# Nanobody design against a phosphopantetheine-binding protein

The target was a phosphopantetheine-binding protein from Eubacteriales Family XIII. Incertae Sedis.

Target sequence: MDKYEQIARTVLEDACETDEIFEDYDMDLLDTGYLDSFALLEIIVSVEEAMGIKVKPTDINKEDIRTVNNFIRFLKKEGGGIADKLYL

Starting nanobody, numbered sequentially: EVQLAESGGGLVEPGGSLRLSCAASGRFDLILIMGWGRQAPGKQRELVATIDVFDAINYVDSVKGRFTISRDNAKNTVYLQMNSLKPEDTAVYYCNAIWVDDDRRPGDSWGQGTQVTVSS

In silico complex, binder last:
């Protein structure tokens, strides 16, 4: 499992409080109610902790968090391959 | 910082209406959720309506269908339209903002509050 997928699963499982969302990586997490407004706060904090990148509310759009797959793409975009090159 | 200024409270008859306003200033670009809480005498403060950056809206059950939250992004202002007011809506109403700072620390801000009194 690639590093961005591992981070995405950890962040989203905590924010949605379930692992049911991983049954379909294209499931709509917003329309189903798995992600609510307070989950946005958790996501921003958890992404910063996991990747060391600052994500402002203005840096996230609704589509970035709509599905597990979209969120993985978002993390790869914001990381820009940097996570593979970070000095940990 | 995030500063909040509420207005619009007052005394109203049962069945009446009021519109509360809350203007955000300072670092309002950090805000994830704005909303309204209220605190009645002898009770804990409760959130009654919220709106997030994606325009998702939530209400507490006791105000659904009677209260409407809205936002004017040009003025950085959130409104609470309160219709069909009941004596049990009597409380101090507080504007609330939930935000994340530049150091990734979550926080919240509350206004000073505005009194809403629904006469018996």
């Amino acid at each position: 499992m690639d590093k961005y997928e591992q981070i995405a699963r950890t962040v989203l499982e905590d924010a949605c409080e379930t692992d049911e969302i991983f049954e379909d990586y294209d499931m709509d997490l917003l329309d189903t109610g798995y992600l609510d407004s307070f989950a946005l706060l958790e996501i921003i904090v958890s992404v910063e902790e996991a990747m060391g990148i600052k994500v402002k509310p203005t840096d996230i759009n609704k589509e970035d968090i709509r599905t597990v797959n979209n969120f993985i793409r978002f993390l790869k975009k914001e990381g820009g391959g940097i996570a593979d090159k970070l000095y940990l | 910082e995030v500063q909040l200024a509420e207005s619009g409270g007052g005394l109203v008859e049962p069945g009446g209406s009021l519109r509360l306003s809350c203007a955000a200033s300072g670092r309002f670009d950090l805000i994830l959720i704005m909303g309204w809480g209220r605190q009645a005498p002898g009770k804990q403060r409760e959130l009654v309506a919220t709106i997030d950056v994606f325009d998702a809206i939530n209400y507490v059950d006791s105000v659904k269908g009677r209260f409407t939250i809205s936002r004017d992004n040009a003025k950085n202002t959130v409104y609470l339209q309160m219709n069909s007011l009941k004596p049990e809506d009597t409380a101090v109403y507080y504007c609330n903002a939930i935000w994340v700072d530049d150091d990734r620390r979550p926080g919240d801000s509350w206004g000073q509050g505005t009194q809403v009194t629904v006469s018996s």

All structures and effects of edits were inferred from computational predictions, not measured.

## I31S and F54E

With I31S and F54E, predicted affinity fell relative to the starting nanobody, the initial template. Binder Ile31 had only grazed target Pro57, whereas Phe54 in CDR2 had rested against target Leu40, Ile60, Asn61, Lys62 and Ile65. The mutant could not be placed reliably, but a carboxylate probably suited that largely nonpolar patch poorly.

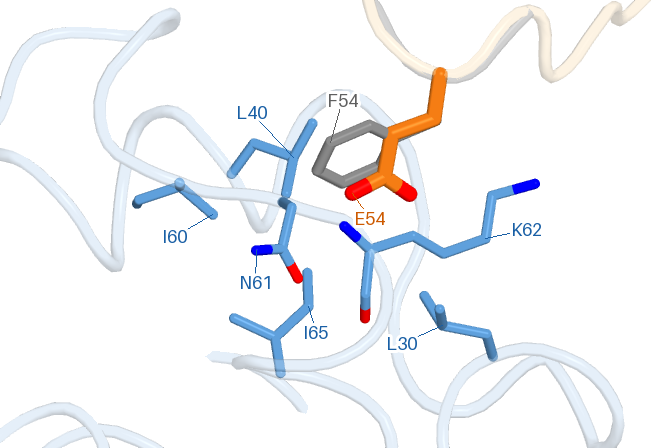
F54E overlaid on the template's pose near target Leu40, Ile60 and Lys62, with the old side chain gray, the new one orange and target residues blue. Throughout, dashed lines are the polar contacts of just the one model drawn; the discussion ignores those that don't recur across predictions.

## I31T and R104Y

I31T with R104Y left predicted affinity about the same, and neither was kept. Threonine preserved the light touch on target Pro57. In CDR3, tyrosine exchanged arginine's salt bridge to target Glu48 for packing against target Ile44, Glu48, Lys54 and Val55, plus a hydrogen bond to the Val55 backbone. Gains and losses may have balanced.

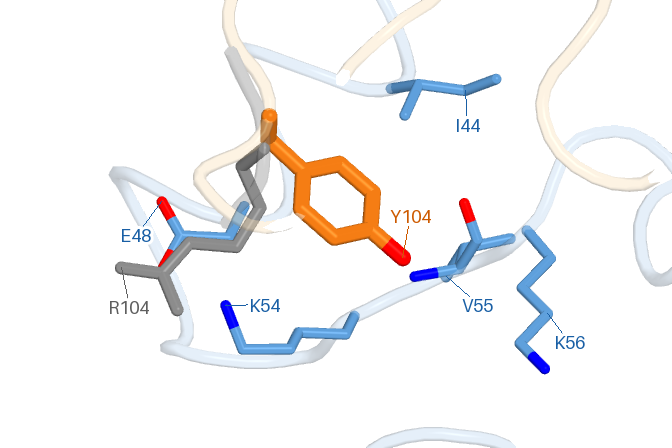
R104Y beside target Ile44, Glu48, Lys54 and Val55.

## I33G and D102E

The pair I33G and D102E was computed to be unfavorable. Binder Ile33 had covered target Ser37 and Phe38, and binder Asp102 had made a backbone hydrogen bond with target Lys54. No dependable pose emerged, though glycine would have no side chain to lay against the aromatic ring.

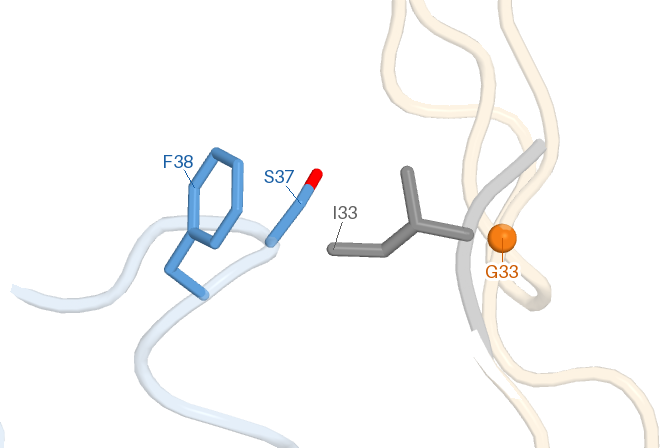
I33G overlaid on the template's pose near target Ser37 and Phe38.

## I31L and D52S

A weaker binder was expected from I31L and D52S. Binder Ile31 was peripheral, but Asp52 in CDR2 had hydrogen-bonded to target Ser37 and touched Leu40 in the same helix. Serine, shorter and uncharged, may have been a poorer partner for that hydroxyl, although the mutant's contacts were unresolved.

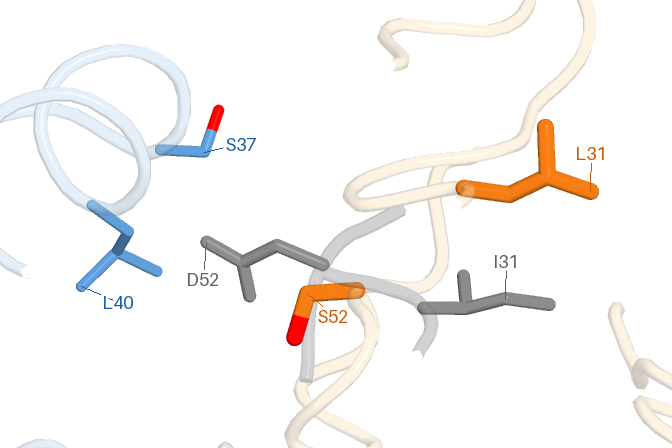
D52S and I31L with target Ser37 and Leu40.

## D29N and D102N

Predicted affinity fell with D29N and D102N. Binder Asp29 had only brushed target Pro57 and Thr58, and the backbone hydrogen bond between binder Asp102 and target Lys54 did not obviously require an acid. Those contacts did not explain the result, and the new geometry was uncertain.

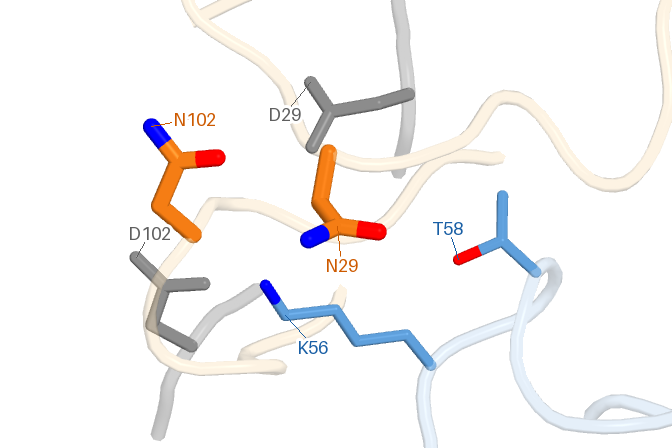
D29N and D102N overlaid on the template's pose, with target Lys56 and Thr58.

## D29I and F54M

Combining D29I with F54M was computed to be unfavorable and gave no trustworthy pose. Flexible methionine might have filled the patch around target Leu40 and Ile60 less well than phenylalanine. Alternatively, the cost may have come from making binder position 29 hydrophobic at the interface's edge.

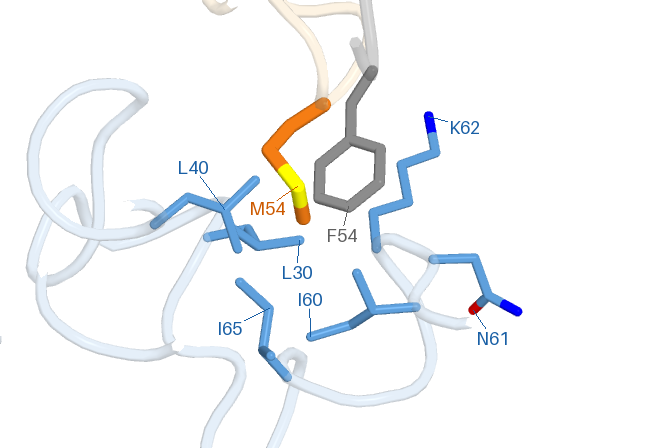
F54M near target Leu40, Ile60, Lys62 and Ile65.

## D52A and N58D

The D52A and N58D mutant was expected to bind more weakly. Alanine could not supply the side-chain hydrogen bond to target Ser37, which binder Asn58 had scarcely reached. An aspartate at position 58 apparently did not compensate, though the complex was too uncertain to show why.

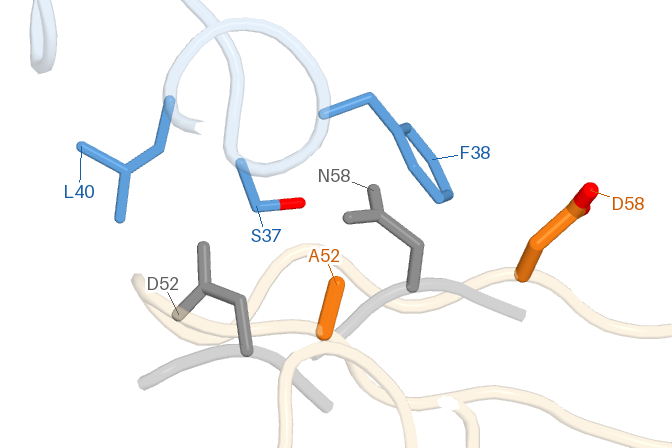
D52A and N58D near target Ser37, Phe38 and Leu40.

## L32I and D52K

L32I and D52K lowered predicted affinity. In CDR1, Leu32 had nestled among target Leu40, Leu41, Ile44 and Pro57, where isoleucine's earlier branching might fit less well. Lysine also replaced the acceptor facing target Ser37 with a long, positive side chain. The mutant had no clear placement, and either edit could have been responsible.

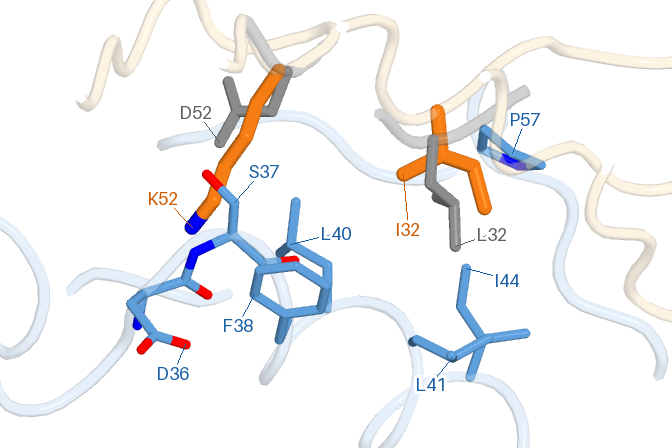
L32I and D52K overlaid on the template's pose near target Ser37, Leu40, Leu41 and Pro57.

## I31W and F54Q

I31W together with F54Q was computed to be unfavorable. Glutamine offered a polar amide where phenylalanine had met target Leu40, Ile60 and Ile65, while tryptophan added bulk near target Pro57. Lost hydrophobic packing was a plausible cause, without a reliable structure to confirm it.

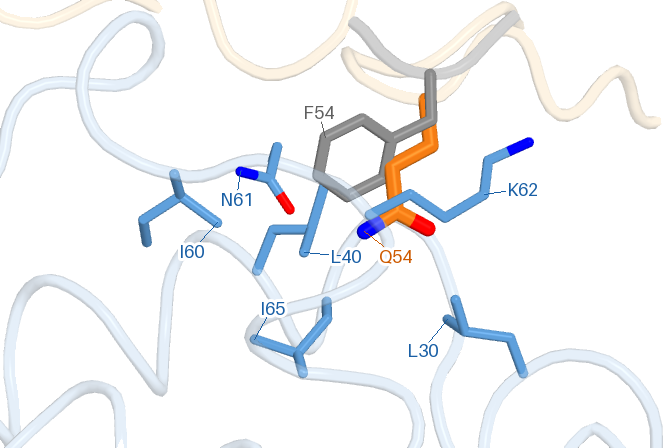
F54Q overlaid on the template's pose near target Leu40, Ile60 and Ile65.

## F54L and D103G

Predicted affinity rose with F54L and D103G, and this mutant became the template. Leucine retained packing against target Leu40, Ile60 and Lys62, gave up Asn61 and Ile65, and added a backbone hydrogen bond with Lys62. Binder Val53 gained contact with target Pro57 as binder Val100 lost it, and binder Leu32 left target Ile44.

Binder position 103 had no persistent contact before or after. Glycine may have freed CDR3 or removed a charge unwelcome on this acidic target, so neither edit could take sole credit.

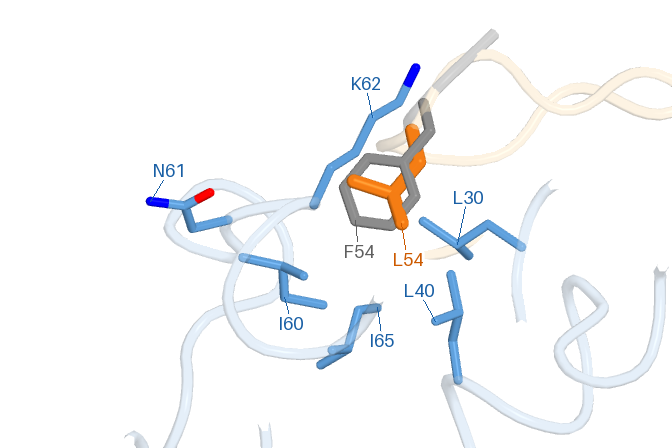
F54L among target Leu40, Ile60 and Lys62.

## I31Y and G103A

Against the new template, I31Y with G103A was expected to be a weaker binder. Binder Ile31 had only skimmed target Pro57, and binder Gly103 had no steady partner. With the mutant's pose undetermined, the contacts offered no explanation.

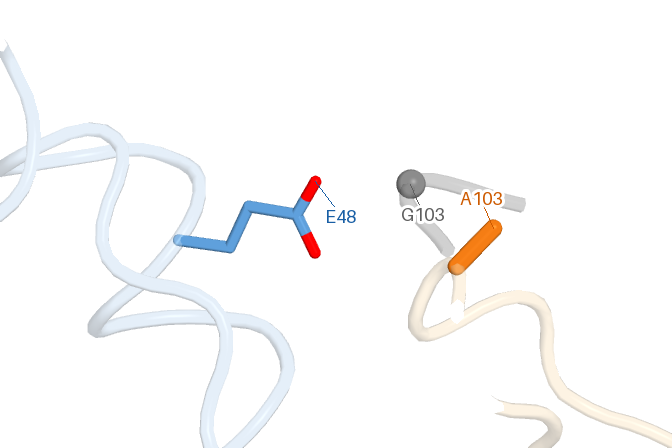
G103A overlaid on the template's pose near target Glu48.

## L32Y and V53M

Predicted affinity fell sharply with L32Y and V53M. Binder Leu32 had lain against target Leu40, Leu41 and Pro57, sharing the proline with binder Val53. Enlarging both side chains may have crowded this surface, though no credible complex was obtained.

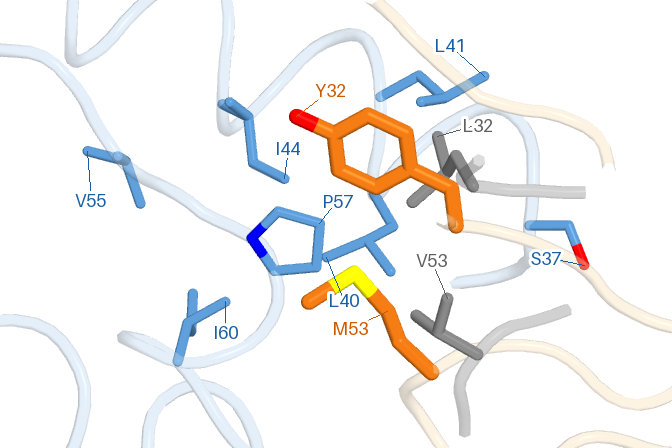
L32Y and V53M near target Leu40, Leu41 and Pro57.

## L30Y and G103N

L30Y and G103N were computed to be strongly unfavorable together, leaving the binding mode unclear. Binder Leu30 had hardly touched target Pro57, and binder Gly103 lacked a lasting contact, so direct interactions did not account for the loss. Altered loop shapes were one possibility.

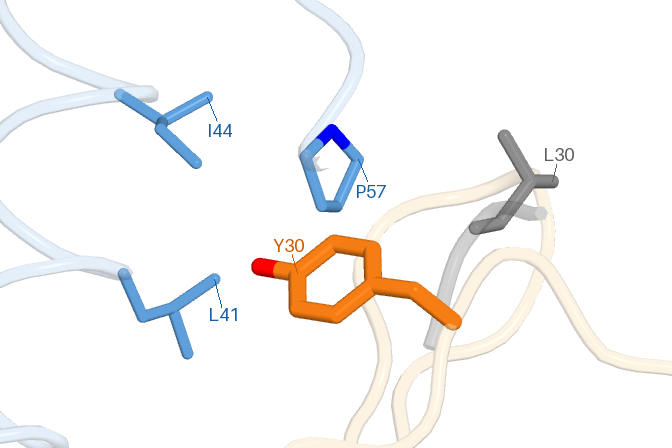
L30Y with target Leu41, Ile44 and Pro57.

## I33Y and L54I

A much weaker binder was expected from I33Y and L54I. Tyrosine may have been too large for isoleucine's place against target Ser37 and Phe38. At binder position 54, moving the branch toward the backbone could have disturbed the fit against target Leu40, Ile60 and Lys62. The modelled complex was too doubtful to distinguish these.

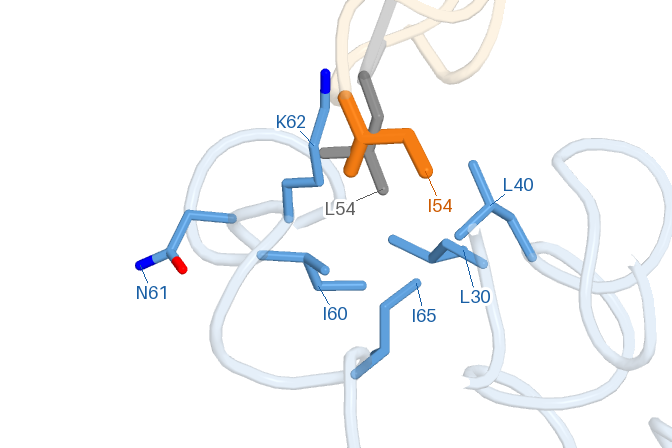
L54I near target Leu40, Ile60 and Lys62.

## L32Y and I33Q

With L32Y and I33Q, predicted affinity dropped steeply. The original aliphatic pair in CDR1 had covered target Ser37, Phe38, Leu40, Leu41 and Pro57. A bulky phenol and a polar amide probably matched that mostly hydrophobic surface poorly, although their contacts could not be established.

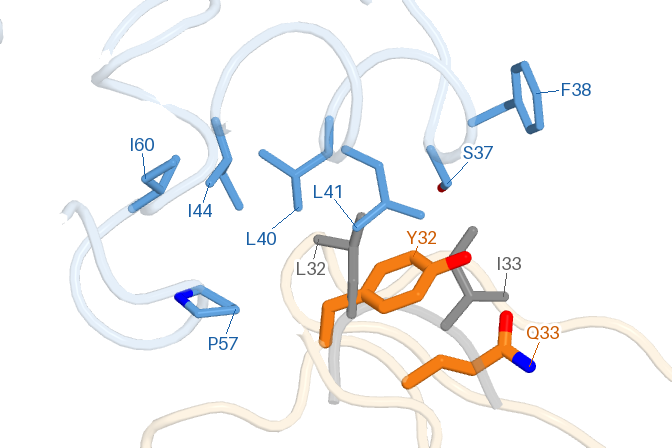
L32Y and I33Q near target Phe38, Leu40, Leu41 and Pro57.

## F28R and P106A

F28R with P106A was computed to be favorable, and both edits entered the template. Binder position 28 still only grazed target Thr58. Alanine kept proline's contact with target Leu41, which binder Val100 now also reached. Removing the proline ring may have let CDR3 settle against the helix, but the effect of Arg28 could not be separated.

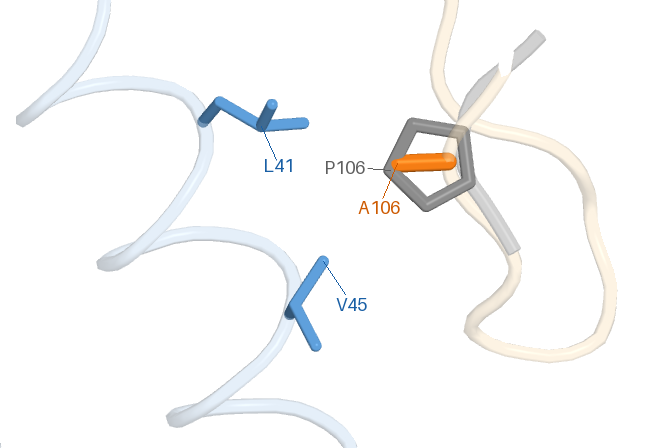
P106A beside target Leu41 and Val45.

## D29F and A56K

D29F and A56K caused a large fall in predicted affinity, and the pose shifted. Binder position 29 went from brushing target Lys56, Pro57 and Thr58 to brushing only Thr58. Binder Ala56 had lightly touched target Ser37; its lysine replacement hydrogen-bonded to the backbone of target Leu30 and Leu35.

Despite some new packing elsewhere, binder Leu32 lost target Leu40 and Pro57, binder Ile33 lost target Ser37, and binder Arg28 approached the similarly charged target Lys56. These costs probably outweighed the new bonds.

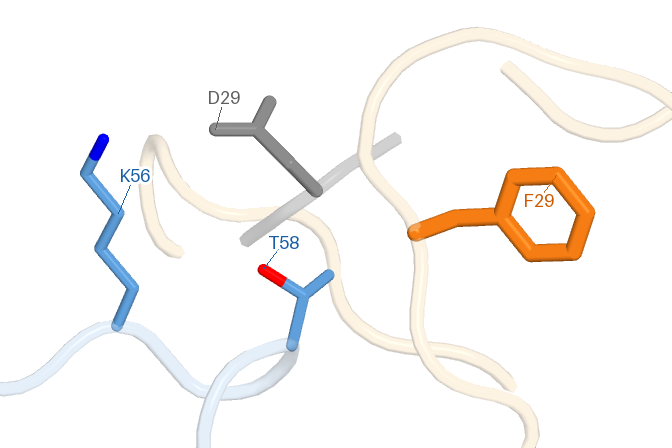
D29F near target Lys56 and Thr58.

## R104A and A106R

The R104A and A106R mutant was expected to be a much stronger binder and became the template. Binder Arg104 had by then been lying against target Glu48 and Glu49 without its original salt bridge. Alanine instead packed against target Val45 and Glu49 and made a backbone hydrogen bond with Glu48, as did binder Gly103. Binder Arg106 kept the contact with target Leu41 and added a salt bridge to Glu42.

Binder Leu32 also regained target Ile44, and binder Val100 regained target Pro57. The smaller residue plausibly let CDR3 approach the helix while the relocated arginine found a better partner, though neither edit was tested alone.

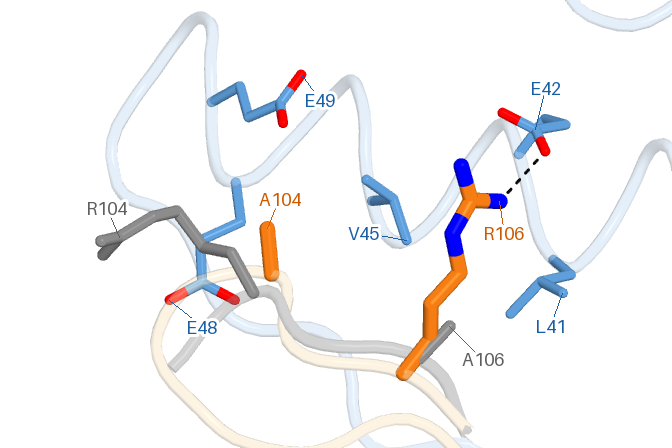
R104A and A106R along target Leu41, Glu42, Val45, Glu48 and Glu49.

## L32S and A104G

Predicted affinity fell greatly with L32S and A104G, so the template stood. Serine kept only target Pro57, abandoning Leu40, Leu41 and Ile44. Glycine retained the backbone bond with target Glu48 but lost Val45 and Glu49.

Binder Asp102 also lost its salt bridge to target Lys54, and binder Gly103 its bond with target Glu48. Gains elsewhere, including a salt bridge from binder Asp29 to target Lys56, apparently could not replace what was lost.

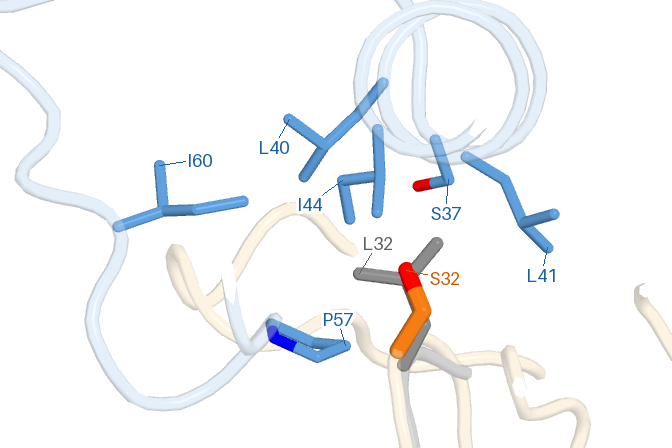
L32S near target Leu40, Leu41, Ile44 and Pro57.

## F28R, F54L, D103G, R104A and P106R combined

The best design carried these edits relative to the start, and was expected to bind far more strongly, with a confidently modelled interface.

Final sequence: EVQLAESGGGLVEPGGSLRLSCAASGRRDLILIMGWGRQAPGKQRELVATIDVLDAINYVDSVKGRFTISRDNAKNTVYLQMNSLKPEDTAVYYCNAIWVDDGARRGDSWGQGTQVTVSS

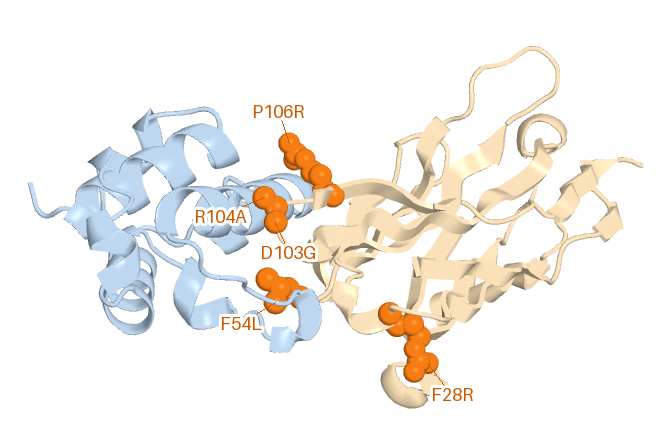
The final complex, with the target pale blue, the binder pale orange and side chains differing from the start as orange spheres.

## What the target wants from a binder

The predictions favored medium-sized aliphatic side chains over the target's hydrophobic face. Binder Leu32 and Val100 covered target Leu41, Ile44 and Pro57, with binder Val53 also on the proline. Binder Ile33 and Ile98 met target Phe38, and binder Leu54 lay against target Leu40, Ile60 and Lys62.

Around that core, they favored matched polar partners: binder Asp52 for target Ser37, binder Asp102 for target Lys54, and binder Arg106 for target Glu42. Small residues at binder positions 103 and 104 accompanied backbone bonds with target Glu48, with alanine at 104 adding packing.

They disfavored mutants that replaced binder Leu32, Ile33, Asp52 or Asp102, or made position 54 polar. Even conservative swaps, and changes at the peripheral binder positions 29 and 30, accompanied predicted losses. Because every mutant carried paired edits, these preferences for individual positions remained inferences.